User: The target is an outer membrane protein with a beta-barrel domain, from Hydrotalea.

Target sequence: MKFYLSCLLLLLSSSLAHAQLEQGTWLVGGAFSFSTDESRTPYPNSTIISVYRNTNFKINPSIGYFLFDKLAAGIKPQFTWYKATPIENSSGTANYTRFWIGPFIRYYLLKPDRQWNFLTEANYQYEITFNKPDKVGSNNYSFNAGPVIYLNSSVGIEFLMGYYYLTYGAGKQFNEFRGIQLNIGLQIHLTK

Starting minibinder: QDLTKEELVEIFKDLMKILKILKKEIDKLEKEGKEGEAQIALFLYGFTMENAATILLAIAVYDGDDEEFKEDLYEFIEMFYDFFFGDDEDQ

In silico complex, binder last:
């Protein structure tokens, strides 16, 4: 109750707010995701099933700059954390971190004269393999679009839907993954 | 109205306090074998860390020195590094 009332009041007070999308404005933001699942793998030639609890989360802080009105470009690192914990017929805990970094470009489709906007974003990230130097890094291409609702002239909440295309390896070892992604995040517009 | 650097620094300090509380809670819950509760605390820890990183980047846009902020900055960097790249204890 109290949380929803606070959100409603914030939205009402922000009805006079509009985003700062002018050339020279800084754009800072971040997105977070979390997932947990179970993996079940039969042992070869057996009825015994190995079970693990897998936990993933990632954070995507970003910093960019409006090169032209409504058009921003910048850098978006990504830190992905993974842990597998044994549950049944399995042993050993595994964890690792993946680090990615790359450019993004985003464009705000509407005039900055209202409480909300609609943006599109293209992002490329390359994985840096710190702990596995013989492992080939991955490439992630993503395209996102969706609304942003401004809480004041500096802070907005974005709800993006998009497509990702992830590849690693080359030639006969080439692998690709693709899918739909949903992101909720914050963006902060700073004119300094 | 724009967020001021002072407001951003204050928010960052509050996020650091939350991170410390969550870290202690995660350690406690893991020792007690409360896996479900530990997962919830871990979710909050990661979410808070993302917000702290975002605020830190926002602060970096501003020029100027804040000596009190530097201590919190170094502590956050250590927490961030330890969580993502630190201790590989596989027990």
């Amino acid at each position: 109750m109290k949380f929803y009332l606070s959100c409603l009041l914030l939205l009402l007070s922000s009805s006079l707010a509009h985003a700062q999308l002018e050339q020279g404005t800084w754009l800072v933001g971040g997105a977070f995701s979390f997932s947990t699942d179970e993996s079940r793998t039969p042992y070869p030639n057996s009825t015994i099933i190995s079970v693990y609890r897998n936990t993933n989360f990632k954070i995507n802080p970003s910093i960019g700059y409006f090169l032209f009105d409504k058009l921003a470009a910048g850098i978006k690192p990504q830190f992905t954390w993974y842990k597998a914990t044994p549950i049944e017929n399995s042993s050993g805990t595994a964890n690792y971190t993946r680090f990615w970094i790359g450019p993004f470009i985003r464009y705000y489709l509407l005039k900055p004269d209202r409480q909300w906007n609609f943006l599109t974003e293209a992002n490329y990230q390359y994985e840096i393999t710190f702990n596995k130097p013989d492992k080939v890094g991955s490439n992630n291409y993503s395209f996102n679009a969706g609304p942003v609702i401004y809480l004041n002239s500096s802070v907005g909440i974005e709800f993006l839907m998009g497509y990702y295309y992830l590849t690693y390896g080359a030639g006969k070892q080439f692998n690709e993954f693709r899918g739909i992604q949903l992101n909720i995040g914050l963006q902060i517009h700073l004119t300094k | 109205q724009d967020l001021t650097k002072e407001e951003l620094v204050e928010i960052f300090k509050d996020l650091m306090k939350i991170l410390k509380i969550l870290k202690k809670e995660i350690d406690k819950l893991e020792k007690e074998g409360k896996e479900g509760e530990a997962q919830i605390a871990l979710f909050l820890y990661g979410f808070t860390m993302e917000n702290a990183a975002t605020i830190l980047l926002a602060i970096a846009v501003y020029d100027g020195d804040d000596e009190e902020f530097k201590e919190d900055l170094y502590e956050f960097i250590e927490m961030f590094y330890d969580f993502f790249f630190g201790d590989d204890e596989d027990q």

Reply: All structures and binding effects here are model predictions, so experiments could show something different.

User: What do the binder edits F43M, I55P and F80Y do?

Reply: This mutant is predicted to bind far more weakly, and no reliable complex emerges. In the starting design, F43 rests against target F32 and F34, and F80 against target I59 and F79. I55 only grazes the target, but a proline there could disrupt helix 2, the main binding helix. The starting design remains the incumbent.

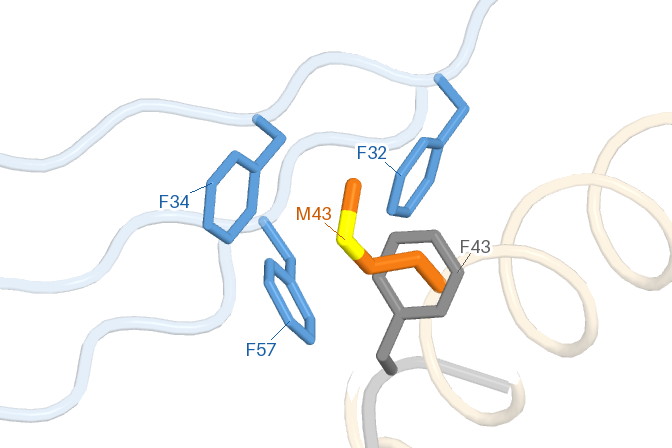
F43M beside target F32, F34 and F57, with the old side chain gray, the new one orange and target residues blue. Here and below, any dashes link polar atoms that lie close in one sampled model; the description keeps to bonds found in a majority of the models.

User: What about E50V, T54I and F84Q?

Reply: Much weaker binding is predicted, again without a dependable pose. E50 and T54 hydrogen-bond to the target backbone, which valine and isoleucine side chains cannot do. Q84 also puts a polar group where F84 meets target F57, F79 and W81. Any of these could contribute.

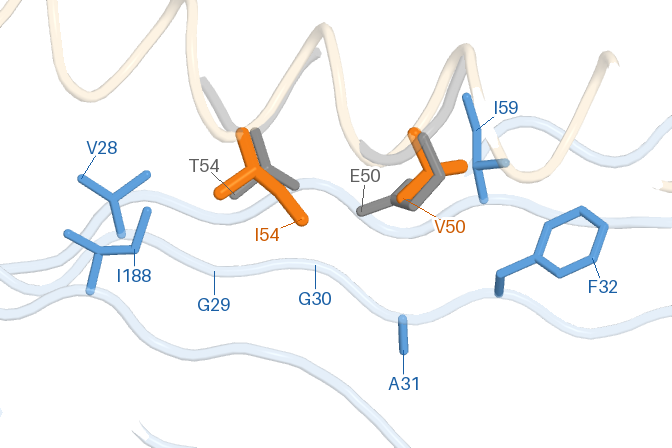
E50V and T54I overlaid on the incumbent's pose, near target V28, G29, G30, A31 and F32.

User: And D2Q with E50N?

Reply: The pair is predicted to bind more tightly and becomes the incumbent. Q2 keeps a hydrogen bond to target T191 and adds contacts with its backbone and with L190. N50 bonds to the backbone of target G30 and A31, where E50 reaches A31 and N60. A short, neutral amide may suit this largely nonpolar surface, though D2Q could share the credit.

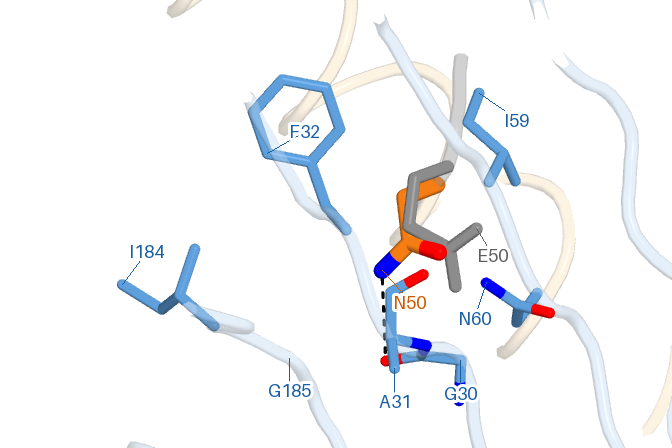
E50N with target G30, A31, F32, I59 and N60.

User: How do Y62K and F84I fare?

Reply: They are predicted to bind far more weakly than the incumbent. Y62 lies against target L190, which K62 only brushes. I84 retains target F79 and T97 but no longer packs against I59, T80 or W81. Both edits seem to thin the hydrophobic contact.

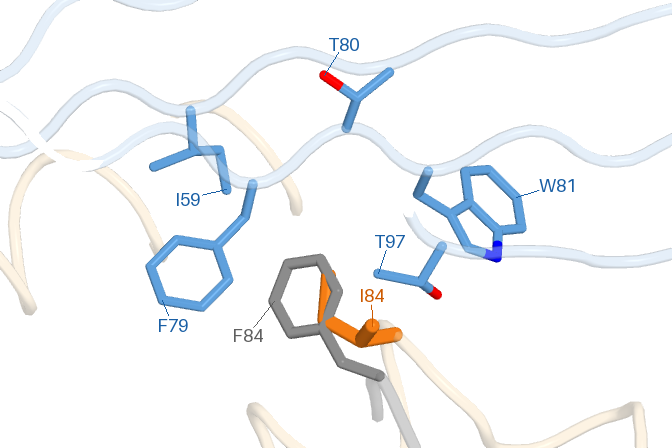
F84I among target I59, F79, T80, W81 and T97.

User: Suppose A58L is paired with F84M?

Reply: Predicted binding is much weaker, with no trustworthy placement. A58, on helix 2, sits against target I188, where leucine may be too bulky. M84 replaces a well-connected ring on helix 3, and this mutant cannot separate the two effects.

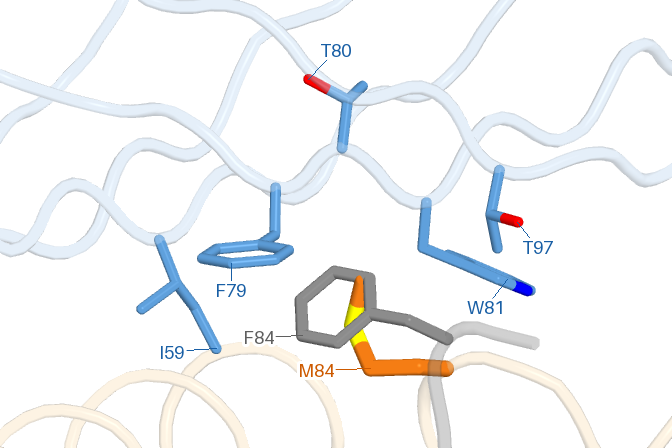
F84M near target I59, F79, T80, W81 and T97.

User: What happens with A58D and F80I?

Reply: This mutant, too, is predicted to bind far more weakly and lacks a convincing pose. Aspartate would bring a charge against target I188, which is probably costly, while F80I removes a ring that touches target F79.

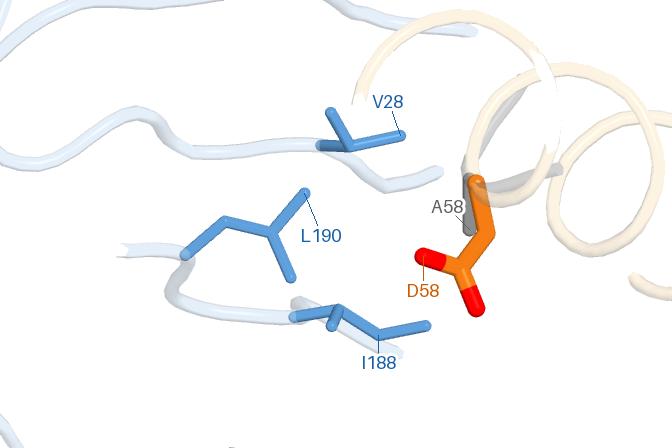
A58D beside target V28, I188 and L190.

User: And F47M with T54I?

Reply: The prediction is weaker binding. M47 keeps target F32 but loses I184. I54 adds contact with target L186 but gives up threonine's hydrogen bond to the target G30 backbone, and binder N50 loses its bond there too. Extra nonpolar contact apparently does not make up for these losses.

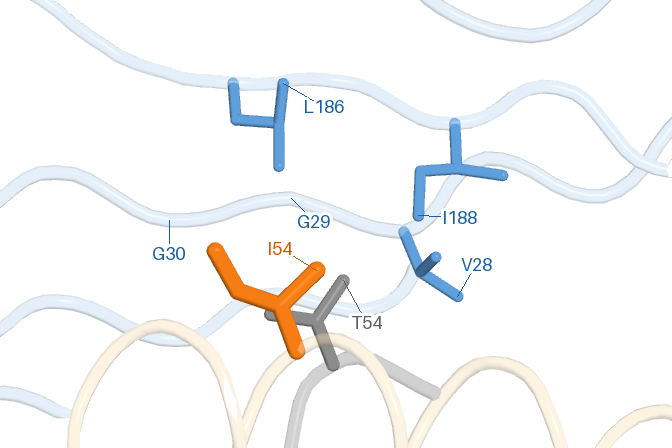
T54I with target V28, G29, G30, L186 and I188.

User: What do Q39I and F84M do together?

Reply: They are predicted to bind more tightly, giving a new incumbent. Q39 only skims target F34, whereas I39 packs against it and R53. M84 keeps target F79, W81 and T97, trading I59 and T80 for F57. Methionine is evidently acceptable here, which casts suspicion on A58L in the earlier pairing.

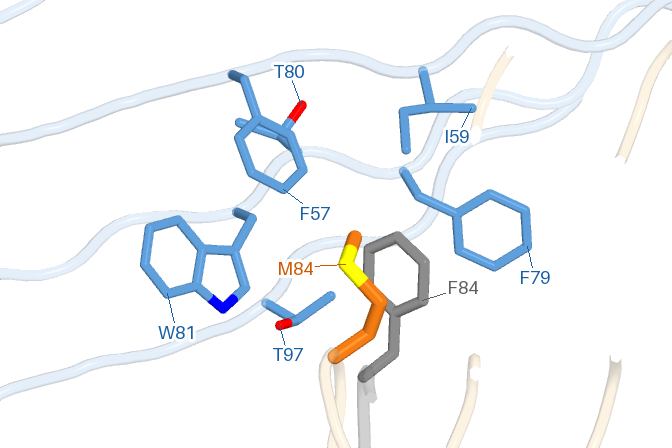
F84M among target F57, I59, F79, T80, W81 and T97.

User: How about E30A and A58R?

Reply: Binding is predicted to be far weaker, and the model finds no secure pose. E30 has little contact to lose, just a brush with target K83. The likelier problem is arginine crowding the spot beside target I188, though the edit is not isolated.

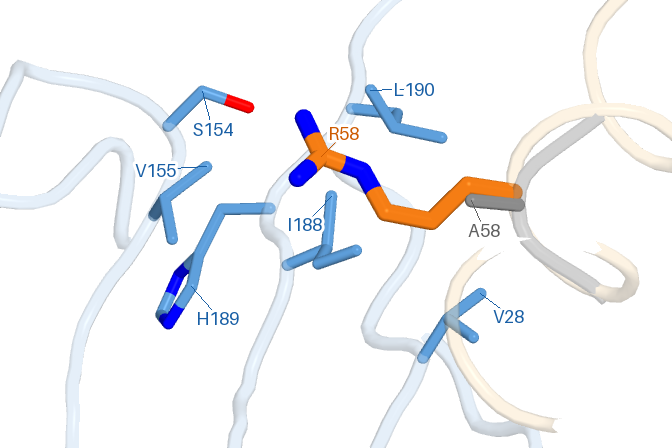
A58R overlaid on the incumbent's pose, near target V28, I188 and L190.

User: What comes of L57Q, F83I and F85M?

Reply: This mutant is predicted to bind more weakly. Q57 preserves leucine's contacts and adds hydrogen bonds to the backbone of target G29 and S62. However, I83 swaps target F57 for F79, M85 lets go of target T97, and binder M84 loses target F57 and W81. The looser hold of helix 3 may outweigh the new bonds.

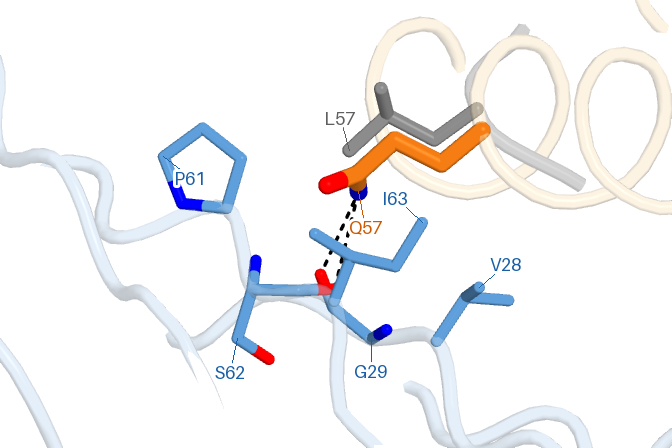
L57Q with target V28, G29, P61, S62 and I63.

User: And L3F, E35Q and F43L?

Reply: Far weaker binding is expected. Q35 loses the salt bridge that E35 makes to target R53. F3 still meets target V155, and L43 still meets target F32 and F34, albeit without a ring. These contacts do not readily explain so large a drop.

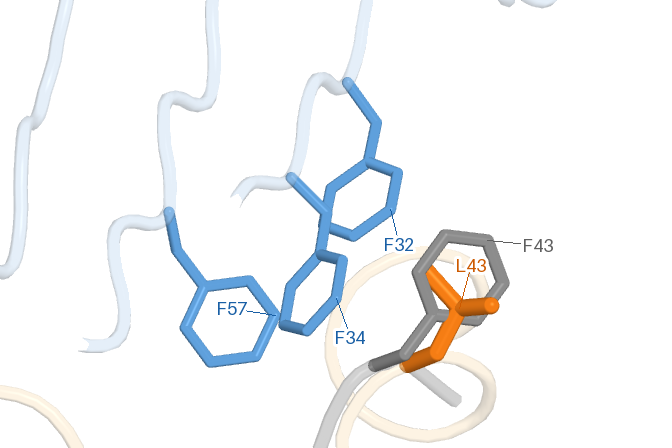
F43L beside target F32, F34 and F57.

User: What about Q1S, L3P and D72N?

Reply: Tighter binding is predicted, so this becomes the incumbent. S1, like Q1, only brushes the target loop around S153. P3 keeps leucine's contact with target V155, and position 72 has no lasting contact either way. Proline may steady the binder's N-terminal loop, but the contacts leave the gain unexplained.

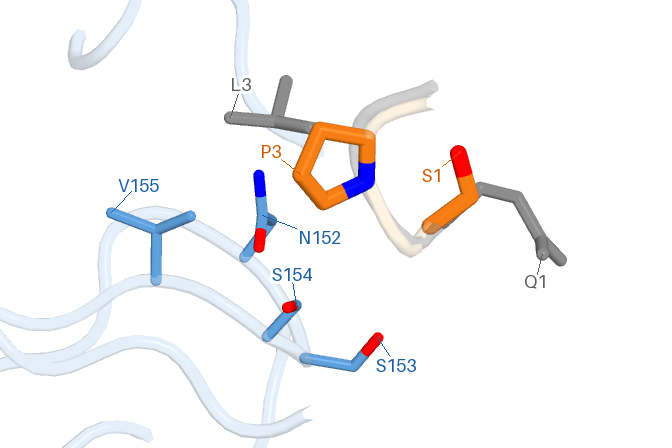
L3P and Q1S beside target N152, S153, S154 and V155.

User: How do L42E and E71K compare?

Reply: Predicted binding is about the same, so the incumbent stays. E42 keeps target W81 and exchanges leucine's packing on T55 and F57 for a salt bridge to K83, perhaps an even trade. Position 71 stays out of the interface.

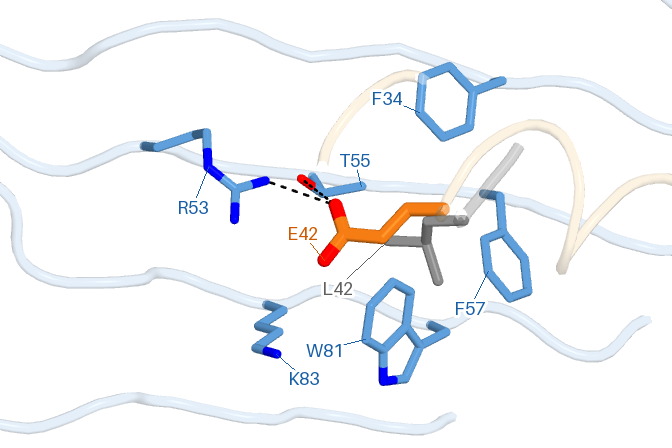
L42E among target R53, T55, F57, W81 and K83.

User: And E30R, A53L and Y62D?

Reply: The model predicts little change in binding, and the edits are not kept. R30 turns the incumbent's salt bridge with target K83 into a meeting of like charges. L53 touches target P61, as alanine does. D62 gives up target L190, but its backbone bonds to target K192. These changes may be minor or may offset one another.

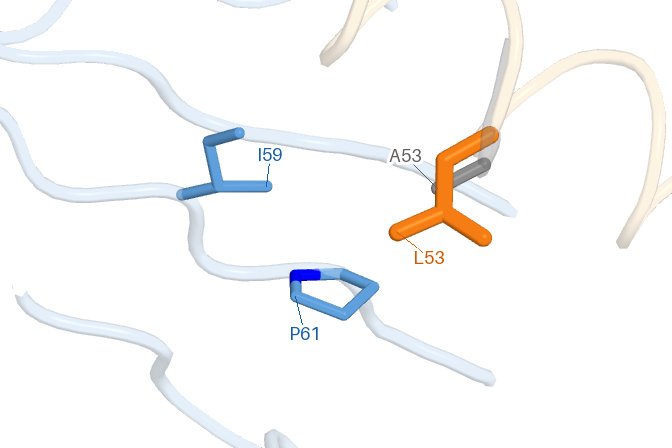
A53L beside target I59 and P61.

User: What do I18T, F43V and V61I do?

Reply: They are predicted to bind more weakly. I61 keeps target W26 and L190 and adds V28 and I63, but the smaller V43 loses target F32, a plausible cause. Position 18, on helix 1, makes no stable target contact, so any effect there is probably indirect.

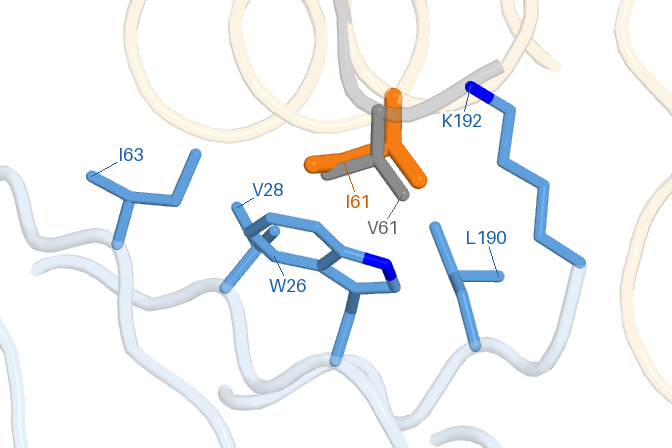
V61I among target W26, V28, I63, L190 and K192.

User: And E35S, N50T and F85H?

Reply: Binding is predicted to be essentially unchanged, leaving the incumbent in place. S35 drops the salt bridge to target R53, which suggests that bridge is dispensable. T50 covers much the same patch as asparagine without bonding to target G30, and H85 only grazes target T97, where F85 packs.

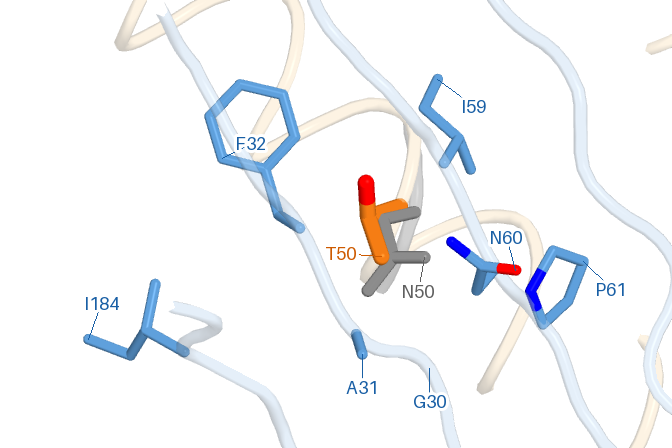
N50T with target G30, A31, F32 and I59.

User: Which design is best overall?

Reply: The incumbent carrying Q1S, D2Q, L3P, Q39I, E50N, D72N and F84M is predicted to bind far more tightly than the start, with a confidently modelled interface.

Its sequence: SQPTKEELVEIFKDLMKILKILKKEIDKLEKEGKEGEAIIALFLYGFTMNNAATILLAIAVYDGDDEEFKENLYEFIEMFYDFMFGDDEDQ

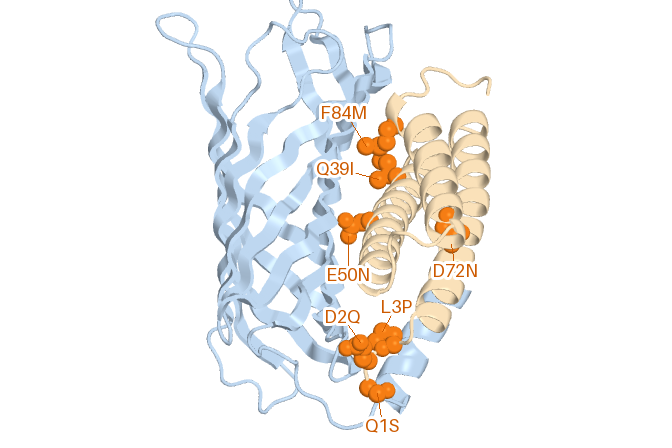
The final complex, with the target pale blue, the binder pale orange and side chains that differ from the start as orange spheres.

User: What does this target want from a binder?

Reply: The predictions favor hydrophobic side chains laid across its strands, though every mutant combines edits, so individual preferences are inferences. On binder helix 2, I39, F43 and F47 cover the patch around target F32 and F34, and V61 meets target W26 and L190. On helix 3, F80, F83 and M84 cover target F57, F79 and W81. In the N-terminal loop, Q2 bonds to target T191 and P3 rests on target V155.

Where target G29 and G30 leave the backbone accessible, small, neutral polar side chains are favored: asparagine or threonine at binder position 50, and threonine at 54. Binder A58, facing target V28, is best kept small and nonpolar. The peripheral salt bridges look negotiable.

The predictions argue against bulk or charge at binder position 58, proline within helix 2, isoleucine at 54, glutamine or isoleucine at 84, and giving up the rings at 43 and 80.